Designing a minibinder against ZapC

The target is cell division protein ZapC: MLTPSEQWTWHYCPQKDRLLLEIDDQLQFCSDLSGANLHSRIQQQPFSLEEAESYWRFHDALLPVISDDALRLELTLHALANRYRQLSAHKSWYFATQRSQDSGLYQLVQLQGKDTITALVVASDLECVECLLLEAGESLAGKLLARSTVIRVLRNRATPIEQDVNLARTA

The starting binder is: SFVNDDGKPVVTAESLREYFRETGMPSRNDPRVRRLAAAHRRAVSARVKDGSLSREEKKEVWRRLRAALNAAIAQ

Predicted complex (target, then binder):
């Protein structure tokens, strides 16, 4: 059982050029975020209660679609690390414009590249959502996108997936 | 392919499965683990929604959650 703790600590590691999360004394999570992708190269940032809430909300959003406990935890940590990502330009041309529907933080969405890709919204602002890919797939630009990649797109590229309200309560 | 300076495994689906097996840590699907995770989530969400918690009150929330987890593991 991997439960958030105040001992969990974020730090930027210059040797690896990555934001890391120290999990108790046993594990280290290595995010995809290099120093160039971080808004701050933080040192010894303890895990907050706000981060613990986000951890569980991301985890619970993945329950309906990721049944493997270990993979779900890994994806949850990638989602959580995104709060340290420097805002980047969107890549909306990777995906087709779809019928305009509202989507937001913690929701599952589909992106339509050459492949249909399921993703989790990990950040949202007025114009865009940031989508954590839950599976690999090819964009409209022909680029092969990996699972756990975060891609920022205009809202009209992400279509919410209908979710069972009962699943949201049982987490 | 990443390992920290202390030789700790980098979290991946594969290393997490190994970690859970080697430590005997209950899976998330274990009923005791699920009850604790749900209780932990509710307690954290209630305190965060309040928005008025002091630094000391936040520390007390962490202490209570840690104590509850430790008690359940001892079962």

None of these binders has been made or tested, so every structure and binding effect is a prediction.

Round 1. The parent sequence, meaning the best design so far, is the starting binder. It has no reliable placement on ZapC, so the contacts of its Ser45 (helix 2) and Val61 (helix 3) are unknown. Could p.Ser45Asn with p.Val61Met give it a tighter hold? Result: No, the predicted hold is looser. The placement stays uncertain, leaving no contacts to explain why.

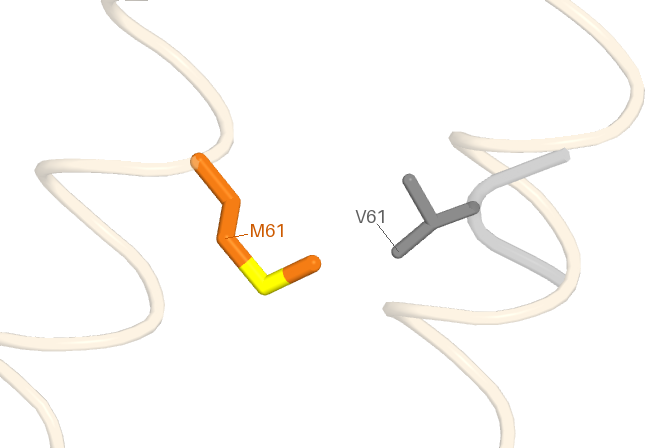
In this overlay of p.Val61Met, the old side chain is gray and the new one orange, with no target residue (otherwise blue) near enough to draw. Here and below, any dashes link polar atoms that lie close in one sampled model; only those that persist from model to model count as bonds in the text.

Round 2. Binder Val33 and Arg41, both in helix 2, also have no known partners. True or false: with p.Val33Tyr and p.Arg41Phe, the binder no longer binds as well as the parent sequence. Result: True, it is predicted to bind less well. The added aromatic rings bring no clear binding position.

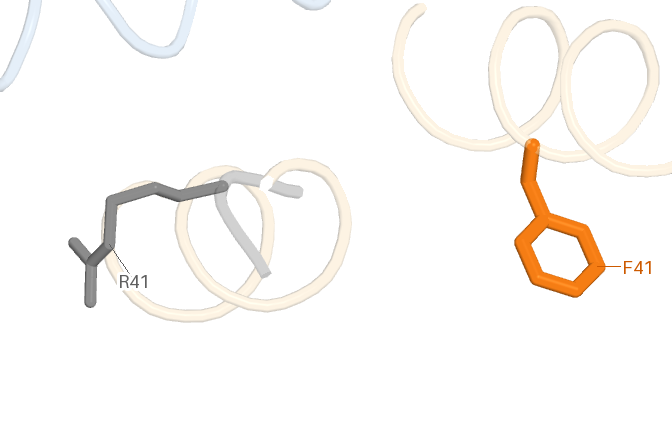
Old and new binders are overlaid at p.Arg41Phe, with no target residue nearby.

Round 3. The edit p.Arg41Gly removes that same arginine's long, positive side chain. Is it an upgrade? Result: No, a predicted downgrade. With the binder's position still unresolved, the cause is unclear.

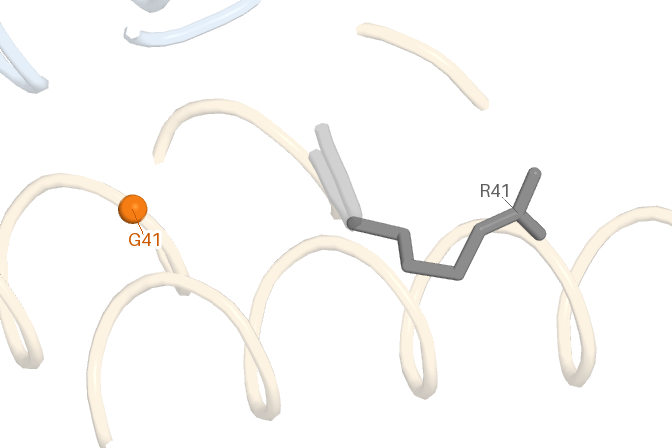
The overlay shows p.Arg41Gly, with no target residue in drawing range.

Round 4. Binder Pro9 sits in a loop, its contacts unknown. Should we expect p.Pro9Ile to keep, gain or lose binding? Result: A large gain is predicted, and the edit enters the parent sequence. Ile9 forms backbone-to-backbone hydrogen bonds with target Gln26 and Gln28 and rests against target Leu27. Proline has no backbone NH and restricts the chain's shape, so replacing it probably lets the loop pair with the target's strand, while isoleucine adds hydrophobic contact.

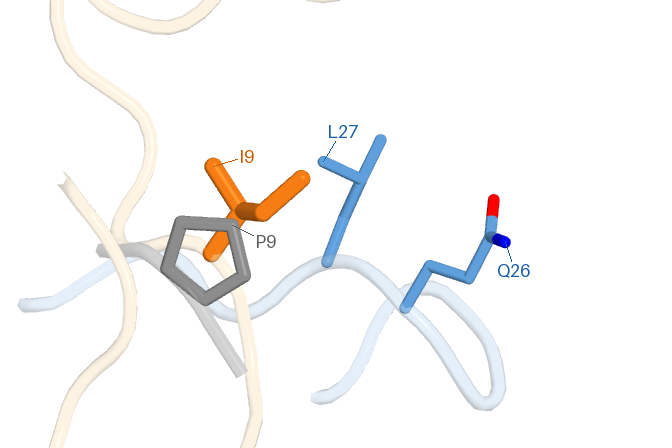
The edit p.Pro9Ile is shown beside target Gln26 and Leu27.

Round 5. Binder loop residue Arg28 touches target Met1 and His59, forms a salt bridge with Asp60, and hydrogen-bonds through its backbone to Asp69. Binder Val48, in helix 2, meets target Leu49, Glu50 and Glu53. How would p.Arg28Asp with p.Val48Trp change engagement? Result: Predicted engagement strengthens greatly, and both edits carry forward. Asp28 still touches target Met1, hydrogen-bonds to His59 and forms a salt bridge with Arg72, although it lies near the negative Asp69. Trp48 has the same partners as valine. A better charge match with target Arg72 and a broader packing surface may both help, but this round cannot separate them.

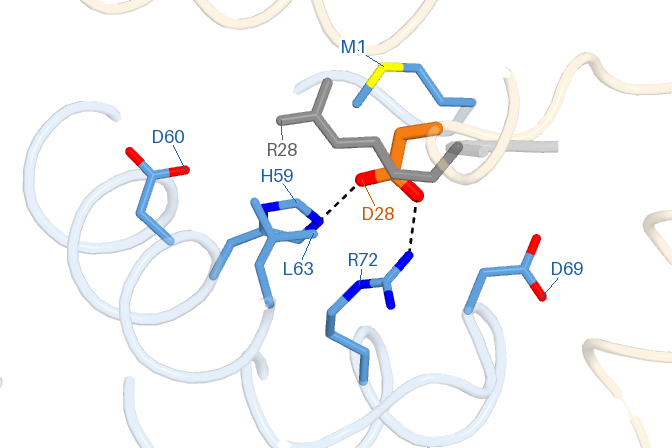
The edit p.Arg28Asp is shown among target Met1, His59, Asp60, Leu63, Asp69 and Arg72.

Round 6. Binder Arg41 now lies against target Trp56 and forms a salt bridge with Asp60, while binder Leu69, in helix 3, grazes target Thr3. Could p.Arg41Pro with p.Leu69Phe tighten the hold? Result: No, the modelled hold is far looser. Pro41 meets target Glu53 instead, Phe69 leans on target Thr3, and binder Arg63 loses its salt bridge to target Glu6. Proline may distort helix 2, though either edit could be responsible.

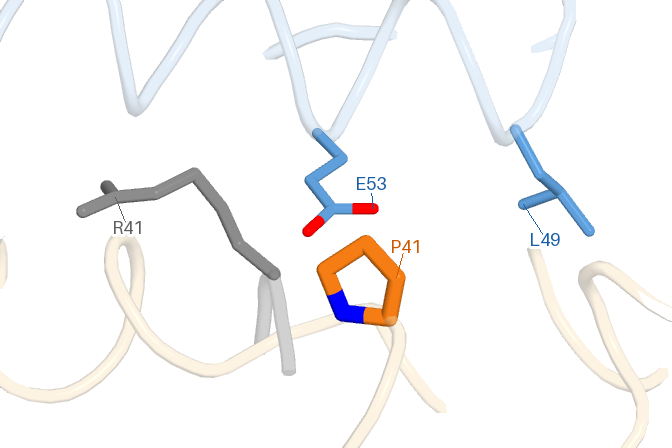
An overlay shows p.Arg41Pro with target Leu49 and Glu53.

Round 7. In the parent sequence, Arg41 still meets target Trp56 and Asp60, and Asn70 in helix 3 just brushes target Thr3. True or false: with p.Arg41Ala and p.Asn70Glu, binding falls below that of the parent sequence. Result: True, predicted binding is much weaker. Ala41 touches target Glu53, Glu70 finds no lasting partner, and binder Val33 and Ala37 lose contact with target Met1. Alanine suits helices, so helix breaking is an unlikely cause, and the two edits' effects remain entangled.

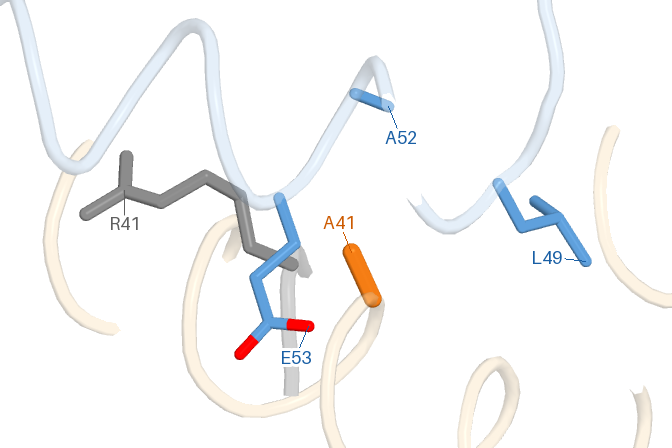
An overlay shows p.Arg41Ala with target Leu49, Ala52 and Glu53.

Round 8. The edit p.Arg41Gly returns on the current parent sequence, where the arginine contacts target Trp56 and Asp60. Is it an upgrade? Result: Yes, a predicted upgrade, and it is kept. Gly41 only skims target Trp56 and the salt bridge is gone, but binder Ala37 now settles against that tryptophan. Removing the side chain may let helix 2 fit more closely here. The same edit hurts in round 3, which suggests that its benefit depends on the edits adopted since.

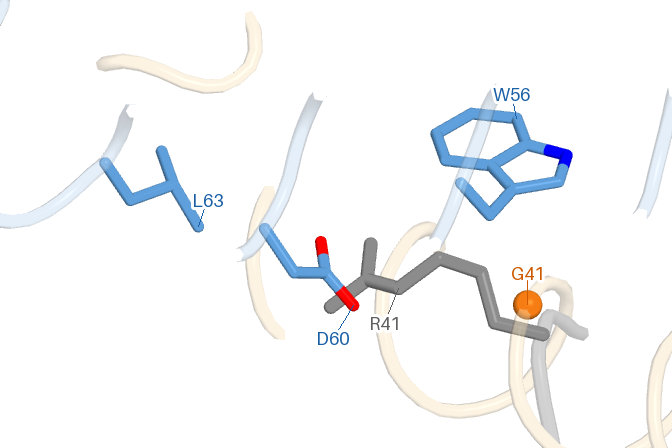
The edit p.Arg41Gly is shown near target Trp56, Asp60 and Leu63.

Round 9. Binder loop residue Lys8 forms a salt bridge with target Glu22 and lies along Asp25 to Gln28, while Thr12 in the same loop scarcely reaches target Glu74. Is a variant with p.Lys8Thr and p.Thr12Arg expected to keep, gain or lose binding? Result: It is expected to keep it, and the parent sequence stands. Thr8 touches only target Gln26, and Arg12 grazes target Cys30 and Glu74. The lysine's salt bridge seems dispensable, at least in this pairing.

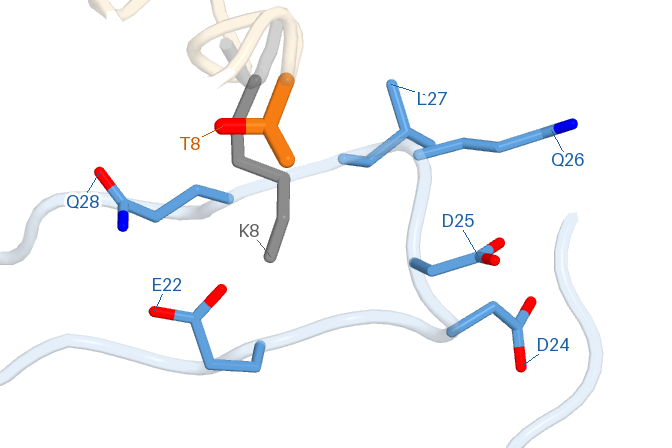
The edit p.Lys8Thr is shown with target Glu22 and Asp24 to Gln28.

Round 10. Binder Lys49, in helix 2, sits near another positive residue, target Arg57. How would p.Lys49Arg change engagement? Result: Computed engagement is about unchanged, so the edit is set aside. Arg49 gains a salt bridge with target Glu53 but remains near Arg57. An exposed salt bridge may add little, since water competes for both charges.

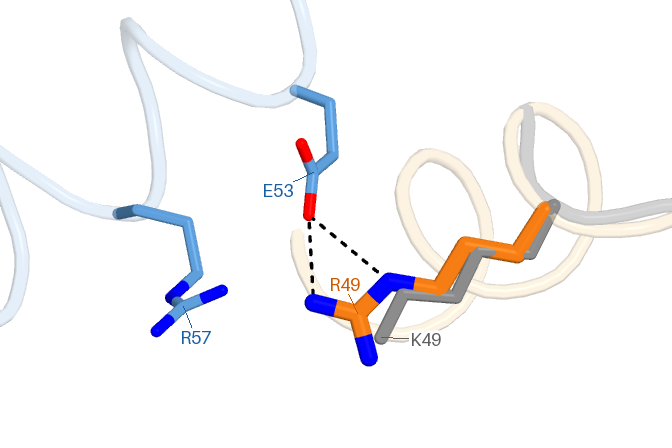
The edit p.Lys49Arg is shown with target Glu53 and Arg57.

Round 11. Binder Ser45, in helix 2, hydrogen-bonds to target Glu53, and binder Arg66, in helix 3, rests on target Ser5. Could p.Ser45Pro with p.Arg66Leu give a tighter hold? Result: No, a much looser hold is predicted. Pro45 has no stable contact, and Leu66 only brushes target Pro4. The lost hydrogen bond and a proline within the helix are plausible causes, though the leucine may contribute.

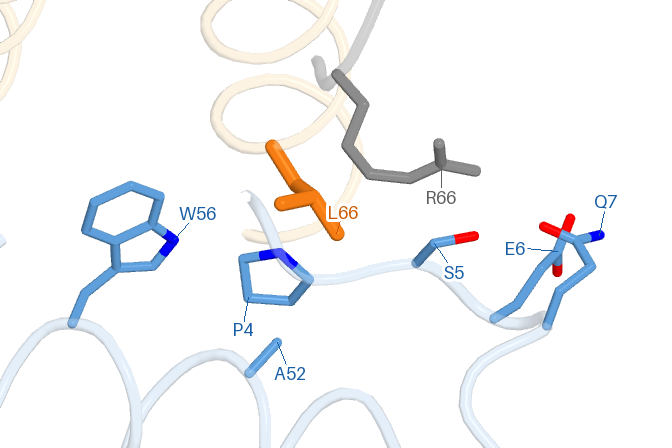
The edit p.Arg66Leu is shown with target Pro4 to Gln7, Ala52 and Trp56.

Round 12. Binder Asp28 engages target Met1, His59 and Arg72 from its loop. True or false: with p.Asp28Glu, the binder binds less well than the parent sequence. Result: False; it is predicted to bind about as well, and aspartate stays. Glu28 preserves the hydrogen bond to target His59 and the salt bridge with Arg72, suggesting that an acid of either length fits.

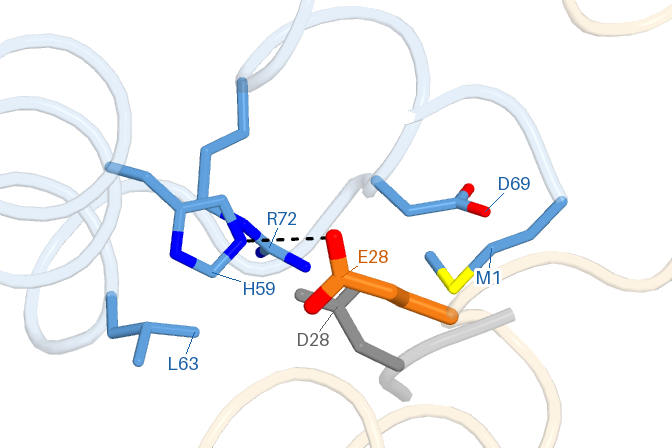
The edit p.Asp28Glu is shown among target Met1, His59, Leu63, Asp69 and Arg72.

Round 13. Binder loop residue Met25 nestles against target Met1 and Leu2. Is p.Met25Ile an upgrade? Result: No, more of a predicted sidegrade, and it is not adopted. The shorter, branched Ile25 keeps target Met1 but loses Leu2, so that second contact probably matters little.

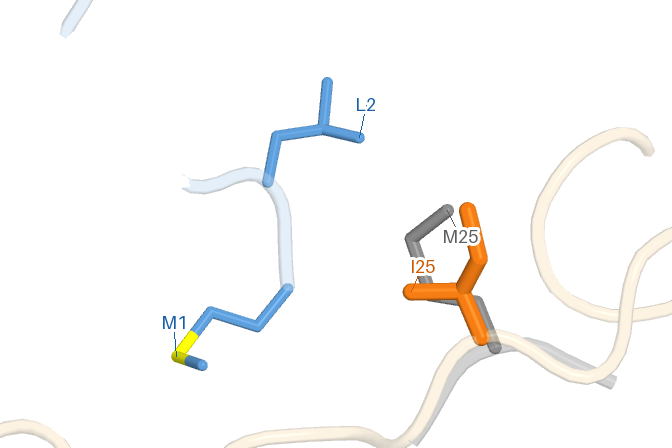
The edit p.Met25Ile is shown beside target Met1 and Leu2.

Round 14. Binder Ile9 pairs its loop backbone with target Gln26 and Gln28 and touches Leu27. Binder Ala37, in helix 2, meets target Met1 and Trp56. Would you expect p.Ile9Asn with p.Ala37Val to keep, gain or lose binding? Result: A large loss is predicted. Asn9 retains the backbone pairing but gives up target Leu27, while Val37 keeps target Trp56 and loses Met1. Polarity at position 9, extra bulk at position 37, or both may spoil the hydrophobic fit.

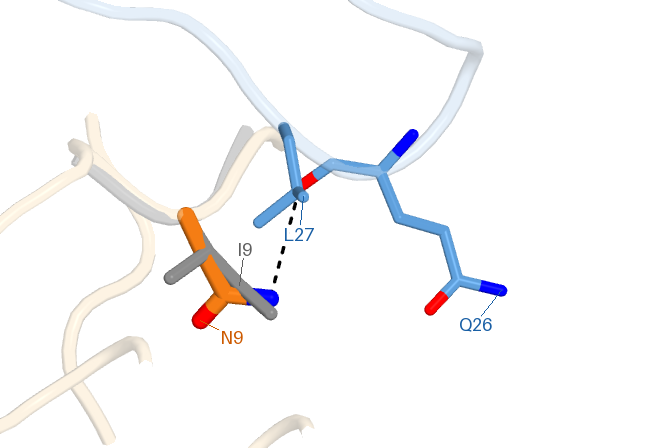
The edit p.Ile9Asn is shown beside target Gln26 and Leu27.

Round 15. In the binder's first loop, Asn4 hydrogen-bonds to target Gln28, and Val11 pairs with that residue's backbone while lying along target Leu27 to Phe29. How would p.Asn4Asp with p.Val11Ile change engagement? Result: Modelled engagement stays much the same, and neither edit is kept. Asp4 trades the hydrogen bond for a salt bridge with target Lys16, perhaps an even exchange, and Ile11 additionally reaches target Leu77.

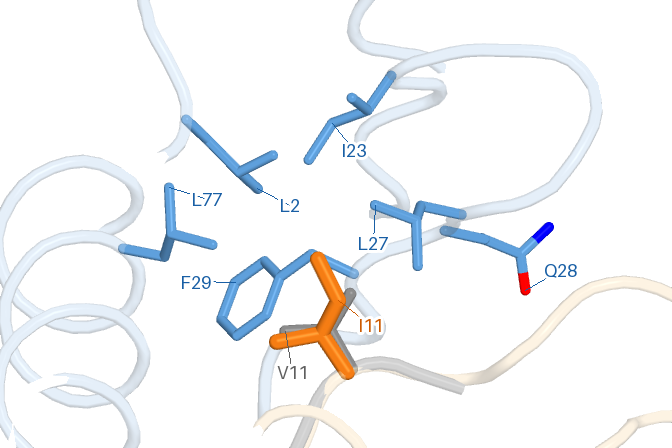
The edit p.Val11Ile is shown among target Leu2, Ile23, Leu27, Gln28, Phe29 and Leu77.

Round 16. Binder Arg17, in helix 1, forms a salt bridge with target Asp68 and touches Ala70. Could p.Arg17His tighten the hold? Result: No, the predicted hold stays similar, and arginine remains. His17 touches both target residues and hydrogen-bonds to Asp68, which may make up for the salt bridge.

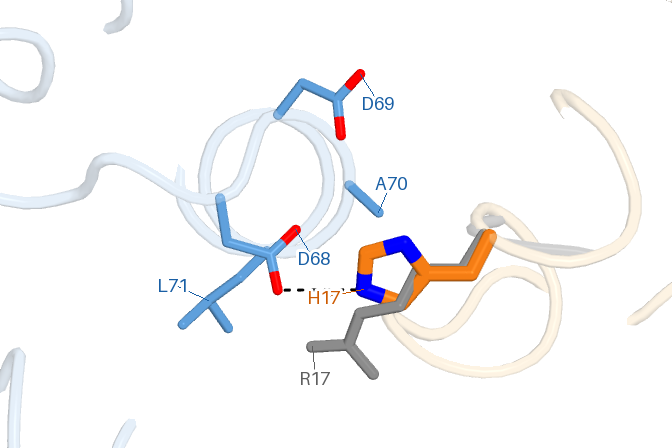
The edit p.Arg17His is shown with target Asp68, Asp69, Ala70 and Leu71.

Round 17. Binder Trp48, in helix 2, lies against target Leu49, Glu50 and Glu53. True or false: with p.Trp48Gly, the binder no longer binds as well as the parent sequence. Result: True, it is predicted to bind far less well. Gly48 makes no lasting contact with ZapC. This lone edit suggests that packing here is important, although glycine may also loosen the helix.

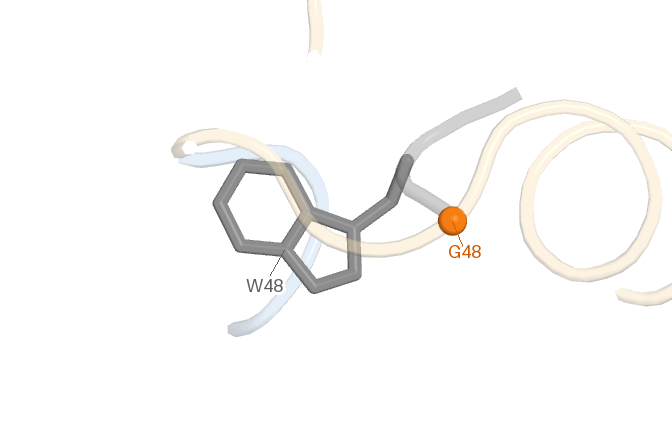
An overlay shows p.Trp48Gly, with no target residue close enough to draw.

Round 18. Binder loop residue Val11 lies along target Leu27 to Phe29 and pairs with the Gln28 backbone. Is p.Val11Ile by itself an upgrade? Result: No, a predicted sidegrade, so valine stays. Ile11 keeps those contacts and adds target Leu77, as in round 15. The site appears to accept the extra carbon without rewarding it.

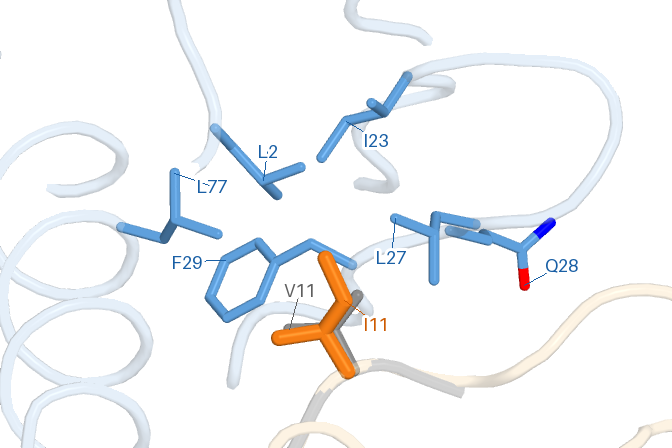
The lone edit p.Val11Ile is shown among target Leu2, Ile23, Leu27, Gln28, Phe29 and Leu77.

The best design overall carries p.Pro9Ile, p.Arg28Asp, p.Arg41Gly and p.Val48Trp. It has a confidently modelled interface and is predicted to bind far better than the starting binder.

Its sequence is: SFVNDDGKIVVTAESLREYFRETGMPSDNDPRVRRLAAAHGRAVSARWKDGSLSREEKKEVWRRLRAALNAAIAQ

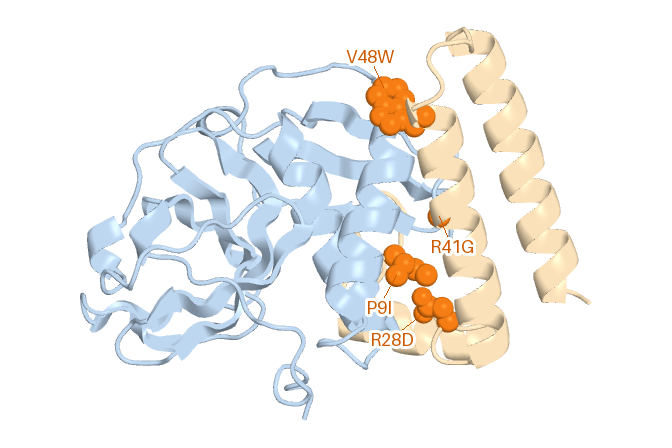
The final complex shows the target in pale blue and the binder in pale orange, with side chains that differ from the start as orange spheres.

The predictions favor a binder loop whose backbone pairs with ZapC Gln26 and Gln28, with isoleucine at position 9 and valine or isoleucine at 11 covering target Leu27. They favor aspartate or glutamate at binder position 28, facing target His59 and Arg72, and a large side chain, tryptophan, at 48 against target Leu49, Glu50 and Glu53. Once these are in place, glycine at binder position 41 is preferred beside target Trp56, with the small Ala37 nearby. Binder Leu16 and Phe20 also cover target Ala70 and Leu73, and binder Trp62 spans a patch including target Pro4 and Phe47, though no round varies them.

The predictions argue against proline at binder position 9 and glycine at 48. Less certainly, because the evidence comes from paired edits, they disfavor prolines in helix 2, a polar residue at 9 and more bulk at 37. Adding or exchanging salt bridges at binder positions 4, 8, 17 and 49 makes little difference to predicted binding.